# A two-helix minibinder against an actinomycete RNA polymerase

The target is an RNA polymerase protein from Actinomycetes, possibly a single domain of it. Its site is a largely helical surface, with hydrophobic patches bordered by arginines and flexible-looking loops. The binder has 63 residues, forming two helices joined by a short loop.

Target sequence: MNDPHERFTDLYDRHYRSVLGYALLRADRGAAEDVVSETFLVAWRRLEEMPEAELPWLLGVARNLLAKQRDSRRRGLSLVDRVTALSTTHDHVAWDVAEHVVDRQSALAALASLPERDVEALALATWHGLPPDQAAAVMGCSVRTYNVRLHRARGRLARALRSEPKAARPTAPAVPRRYAEEA

Starting binder: MTELEEVKEYLKELKETKKKLKKLLKSPKSSVETYFYAFLSSIVVDVQIDDAEDLIKELEEEE

Computed backbone of the complex, before any changes:
């Protein structure tokens, strides 16, 4: 019913940031922006084939494009290096918002310590409006496998965020910014 | 203050932080760096919320 240009613009506005966030987890900034551009170019060419579940389809395209980059067997910076390099630049706004409950270096170290599949599962679970079956489709696995990975990833991240990464479940107060964080 | 009360206060702070991060994620004025940090922080905060909710459940079972 809508004009194709208007429909594409609406699609882009709804999903651009989600696709960008996903790509930035998997690639440096330049490569991620290229993947986003290519993802939406594919979406434009196939607009008439766009399924109702728009976001999982777009993320699937982005995932394939990112996989092609890794197929070159040249690894760019690791997730650790990309996140660390980005975190040490000139971004004060996001740190100010979250600093009260999230120690920046601890959070980045914790995320960097996880396998990429764990970080991907956590990221897909963070997006509102992406139910588990659609997240599993993006990752190319069953819903059961996705849920197992998500549960494991959650536990690993929680442990990494505490000051004792190999400790059992905490019985002490979970106050991440108290004196334990810099001791 | 009890451990249960401390964790509930922490959970409240986490949920408030999540709301602020959502605003940064929706803002067209966010730089790429700000957007990405807000996204990473949101992943972390979501796990912290889940972990705090699990701990509250365990503590309430202890009475």

Every structure and binding outcome here is computed, and none is measured. Each step mutates the best design so far, called the template, and is compared with it.

## The hydrophobic face of helix 2

In step 1, Glu3→Ser/Val44→Leu, applied to the starting binder, yields a far looser predicted binder. Position 3 makes no steady contact either way. Leucine keeps valine's target partners, Val102, Leu111 and Leu161, and adds Ala107 and Leu157, but binder Gln48 loses its hydrogen bond to the target's Val101 backbone. The larger side chain may nudge the helix out of place.

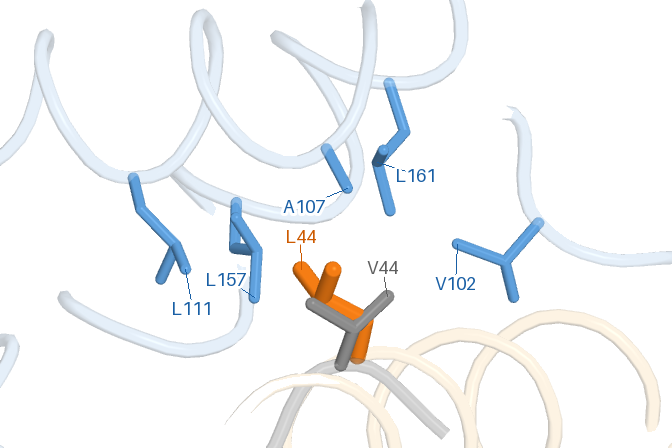
Val44→Leu near target Val102, Leu111 and Leu161, with the old side chain gray, the new one orange and target residues blue. Throughout, dashed lines are the polar contacts of just the one model drawn; the text counts only contacts that most of the models share.

Step 2's Leu14→Lys/Glu33→Lys/Phe39→Pro/Gln48→Glu variant is dropped, with far worse predicted binding. The model cannot place it reliably, so there are no new contacts to read. Plausible problems include a proline within helix 2, a charge where Leu14 met target Val101, and lysine replacing the glutamate paired with target Arg29.

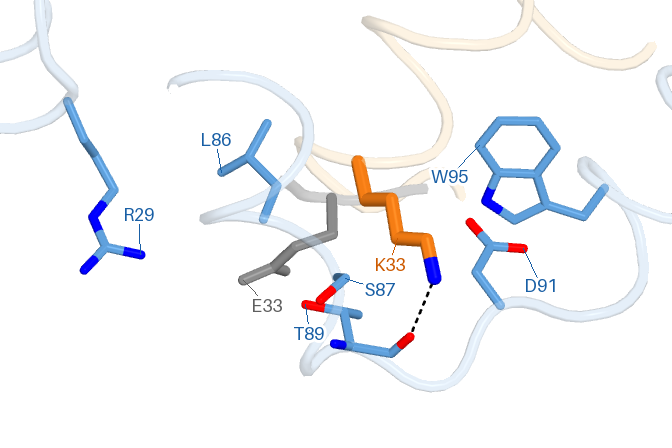
Glu33→Lys near target Arg29, Leu86 and Asp91.

In step 3, the binder bearing Leu21→Met/Phe36→Thr is predicted to stick less well than the template. Methionine keeps target Val97 and adds Ala98. Phe36 spanned the target's Leu24, Leu25 and Leu86, whereas threonine reaches only Leu86. Losing that broad aromatic cover is the likelier cost.

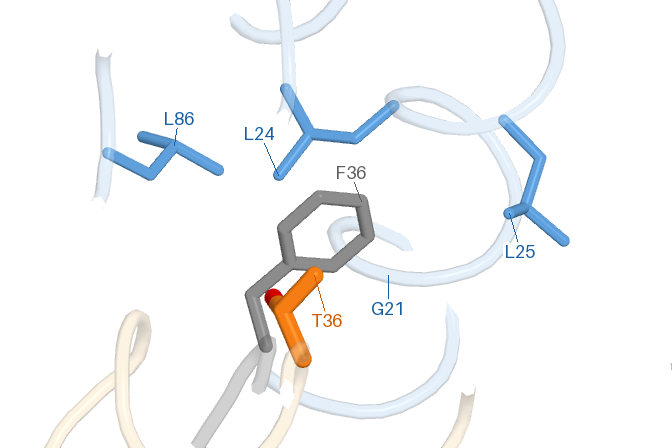
Phe36→Thr near target Leu24, Leu25 and Leu86.

Step 4 tests Phe39→Gly/Leu55→Tyr, and the computed verdict is a large gain. Phe39 lay against target Gly21, Leu25, Ala123 and Trp127; glycine only grazes Trp127, while binder Phe36 and Leu40 now reach that ring. Removing bulk may let the helix settle closer. Tyr55 brushes target Tyr179, where leucine had no steady partner, and may also contribute. Both mutations enter the template.

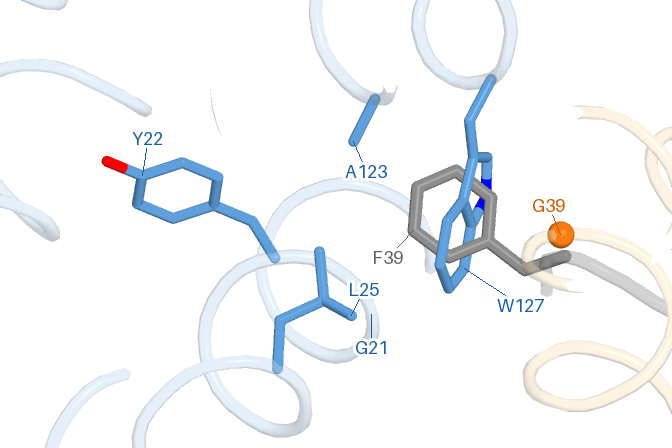
Phe39→Gly near target Gly21, Leu25, Ala123 and Trp127.

## Helix 1 and the middle of helix 2

For step 5, I'd call Val7→Thr/Thr17→Val neutral for predicted binding, so the template stands. Valine meets target Ala98 and Val101 just as the similarly shaped threonine did, suggesting that the hydroxyl is dispensable. Thr7 adds only a glancing contact with target Pro176.

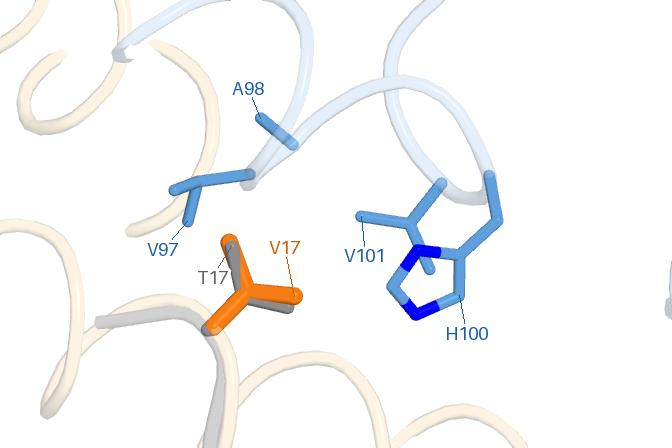
Thr17→Val near target Val97, Ala98 and Val101.

In step 6's Ile43→Asn/Glu58→Asp variant, predicted recognition of the target is poorer. Position 58 has no steady partner before or after. Isoleucine rested on target Leu122, Ala123 and Trp127; asparagine leaves them and hydrogen-bonds to Thr126. That bond apparently does not repay the lost hydrophobic packing.

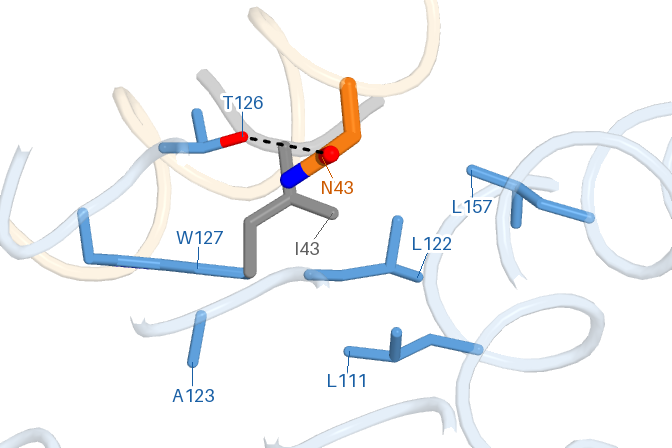
Ile43→Asn near target Leu122, Ala123, Thr126 and Trp127.

## The aromatic start of helix 2 and the outer contacts

In step 7, Tyr35→Arg/Tyr37→Phe/Ala38→Asp/Leu40→Ala yields a much looser binder in the model. Arg35 stays against target Arg17 but loses tyrosine's hydrogen bond to Trp127. Phe37, lacking a hydroxyl, gives up bonds to target Ser87 and the Val83 backbone. Asp38 finds no steady partner, and Ala40 only skims target Leu111 and Trp127, which leucine covered. The blame cannot be divided among the four.

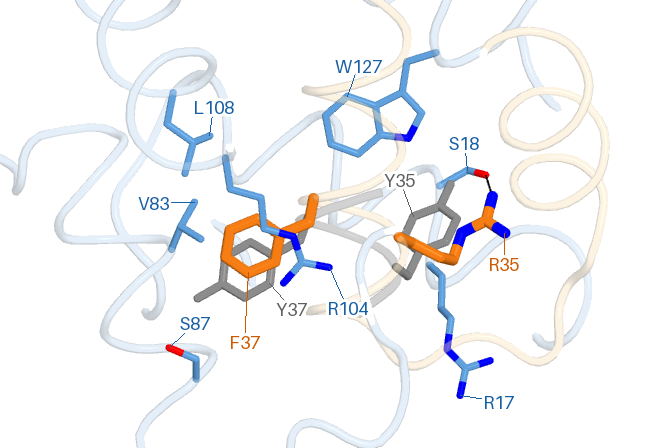
Tyr37→Phe and Tyr35→Arg near target Arg17, Val83, Ser87 and Trp127.

Step 8's Tyr37→Trp/Leu40→Gln variant is dropped, as it is predicted to bind worse. Tryptophan abandons tyrosine's hydrogen bonds and lies against target Ala94, Val102 and Arg104. Glutamine keeps target Leu111 but loses Trp95 and Trp127. A bigger ring seems no substitute for a placed hydroxyl, though the polar glutamine could also be responsible.

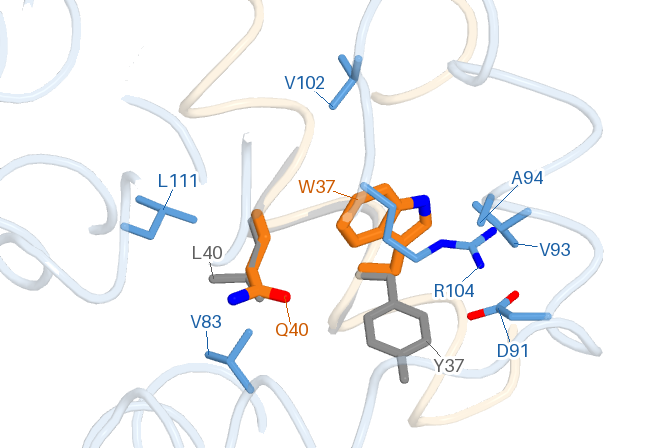
Tyr37→Trp and Leu40→Gln near target Val83, Ala94, Arg104 and Leu111.

In step 9, the binder bearing Glu6→Arg/Asp50→Ser is expected to stick about as well as the template, which stays. Arg6 reaches target Ala174 and Pro176, where glutamate had no steady contact. Ser50 gives up the salt bridge to target Arg154. Either that bridge is worth little or the new contacts offset its loss.

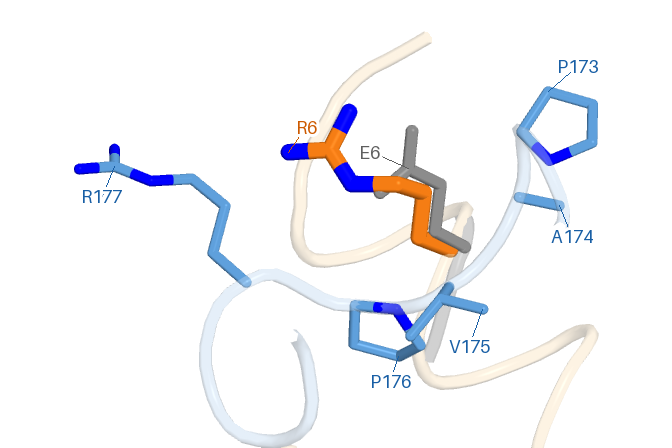
Glu6→Arg near target Ala174, Pro176 and Arg177.

Step 10 tests Leu21→Phe/Lys29→Tyr/Tyr35→Ile/Leu40→Glu, and the computed verdict is a large loss. Phe21 adds target Ala98 to Val97, while Tyr29 loses a faint contact with target Arg17. Ile35 no longer reaches target Trp127. Glu40 forms a salt bridge with target Arg104 but leaves Trp95, Leu111 and Trp127. A charge in this hydrophobic patch is probably costly even with a partner.

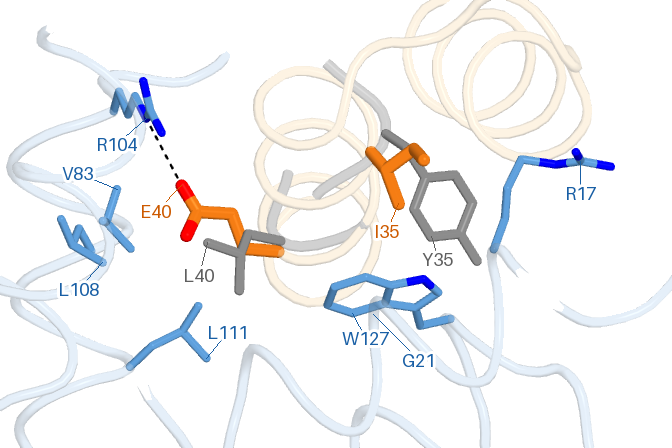
Leu40→Glu and Tyr35→Ile near target Arg17, Arg104, Leu111 and Trp127.

For step 11, I'd call Glu13→Lys/Glu33→Asp/Leu40→Met/Ser42→Gly neutral for predicted binding, and the template is unchanged. Positions 13 and 42 touch the target lightly at most, before and after. The shorter Asp33 loses the salt bridge to target Arg29. Methionine meets target Leu25, Leu79, Val83, Leu108 and Leu111, suggesting that position 40 accepts another long hydrophobic side chain.

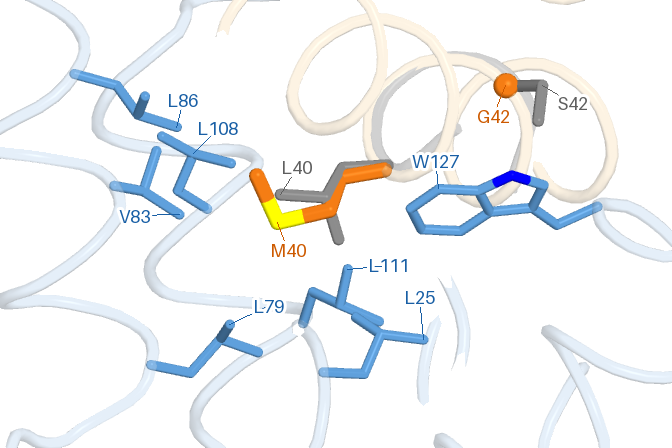
Leu40→Met and Ser42→Gly near target Leu25, Val83, Leu111 and Trp127.

## The loop and the ends of the helices

In step 12's Ser27→Asn/Ser42→Leu/Gln48→Met/Asp50→Tyr variant, predicted recognition of the target improves. Asn27 keeps the backbone hydrogen bond to target Arg17, and Leu42, like serine, only grazes target Thr126 and Trp127. Met48 trades a bond to the target's Val101 backbone for packing against Val102. Tyr50 lies against target Arg154 in place of a salt bridge. Extra nonpolar contact may explain the gain, though no mutation is tested alone. All four join the template.

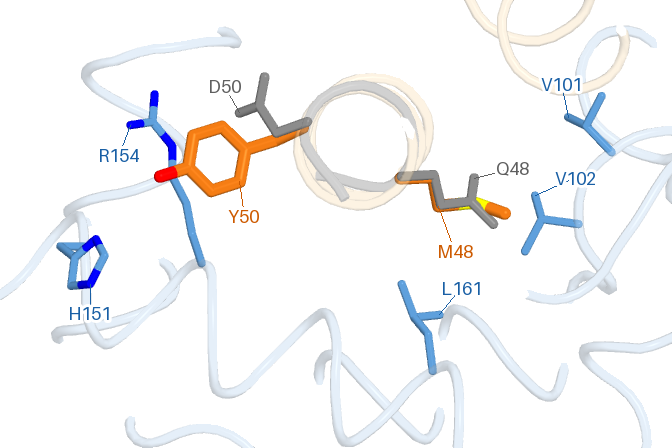
Gln48→Met and Asp50→Tyr near target Val101, Val102 and Arg154.

In step 13, Glu3→Asp/Tyr10→Arg/Ile43→Thr/Asp54→Gly yields a binder modelled as equivalent to the template, which is retained. Positions 3 and 54 lose salt bridges to target Arg177 and Arg178, while Arg10 gains a hydrogen bond to the target's Val101 backbone. Thr43 loses target Ala123 but, unlike asparagine, holds Leu122, perhaps because it branches like isoleucine.

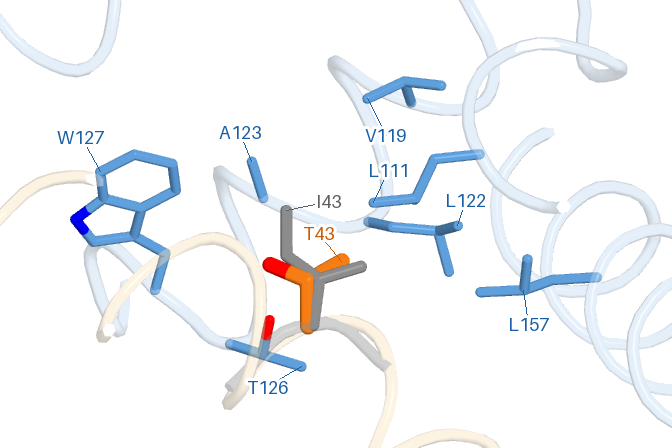
Ile43→Thr near target Leu122, Ala123 and Thr126.

Step 14's Tyr10→Trp/Leu24→Met/Leu25→His/Tyr35→Trp variant is dropped for weaker predicted binding. Trp10 makes fuller contact with target Val101 and reaches Pro176, and Met24 keeps leucine's partners. His25 stays on target Trp127 and adds a bond to its backbone. Trp35 covers more surface but loses tyrosine's hydrogen bonds to target Trp127 and the Arg17 backbone, which may outweigh the additions.

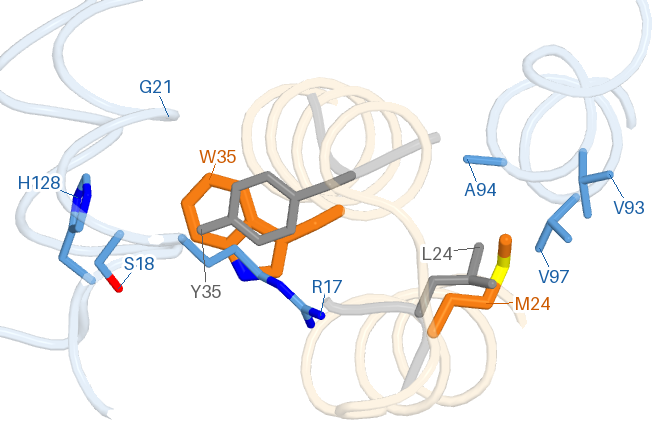
Tyr35→Trp and Leu24→Met near target Arg17, Ser18, Val93 and Val97.

In step 15, the binder bearing Leu40→Val/Asp51→Leu is predicted to stick less well than the template. Valine still touches target Leu111. Leu51 keeps target Ala158 but cannot form aspartate's salt bridges with Arg162 and Arg178. The lost charge is the more visible cause, although the shorter valine may contribute.

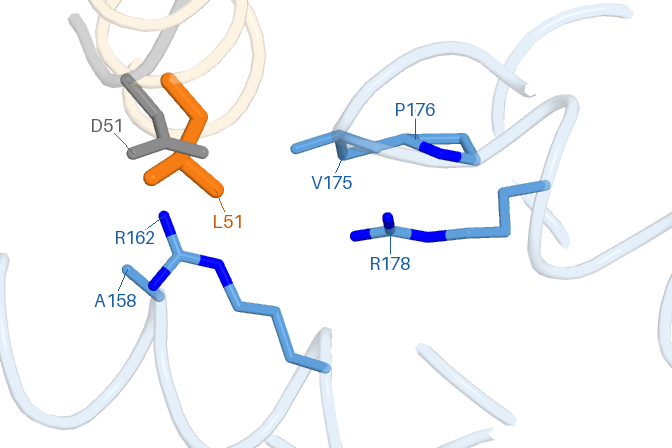
Asp51→Leu near target Ala158, Arg162 and Arg178.

Step 16 tests Pro28→Tyr/Ile43→Asn, and the computed verdict is a large loss. Proline lightly touched target Arg17, whereas tyrosine lies against Asp13 and Arg14. Asn43 again exchanges target Leu122 and Ala123 for a hydrogen bond to Thr126. The repeat strengthens the case against asparagine, and removing the loop's rigid proline may add to the cost.

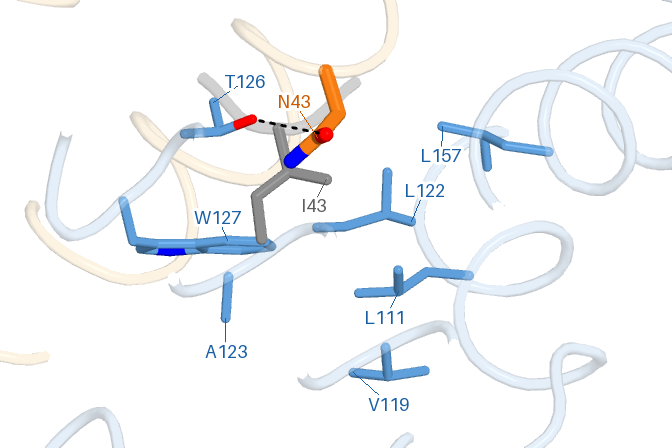
Ile43→Asn near target Leu122, Ala123, Thr126 and Leu157.

## The whole interface

The best design is the template from step 12, carrying Ser27→Asn/Phe39→Gly/Ser42→Leu/Gln48→Met/Asp50→Tyr/Leu55→Tyr. It is predicted to bind far better than the start, with a confidently modelled interface.

Final binder: MTELEEVKEYLKELKETKKKLKKLLKNPKSSVETYFYAGLSLIVVDVMIYDAEDYIKELEEEE

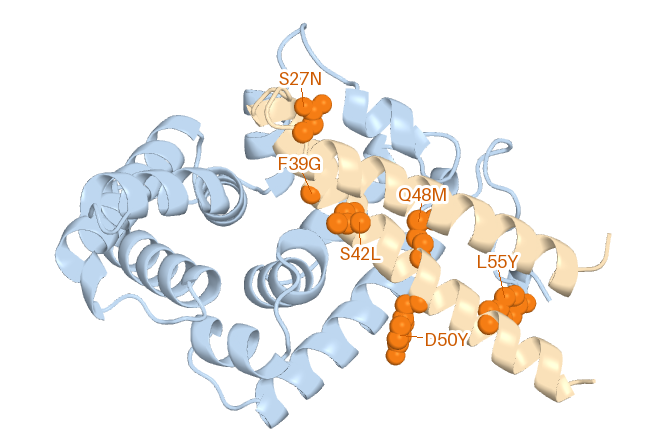
The final complex, with the target pale blue, the binder pale orange and side chains that differ from the start as orange spheres.

The predictions favor a hydrophobic stripe along binder helix 2: Phe36 over target Leu24, Leu25 and Leu86, leucine or methionine at 40 against target Leu111, Ile43 on target Leu122, and valine at 44. They favor tyrosines at 35 and 37, whose hydroxyls can bond to target Trp127 and Ser87, and an acid at 51 facing target Arg162 and Arg178. Helix 1 supports these by covering target Val93, Val97 and Val101 with mostly nonpolar contacts.

Glycine at 39, methionine at 48 and tyrosines at 50 and 55 are favored too, though each arrived alongside other mutations. The salt bridges from binder positions 3, 33, 50 and 54 appear negotiable. The predictions argue against asparagine at 43, short or polar side chains at 36 and 40, extra bulk at 44, proline within helix 2, and replacing Tyr35, Tyr37 or Asp51.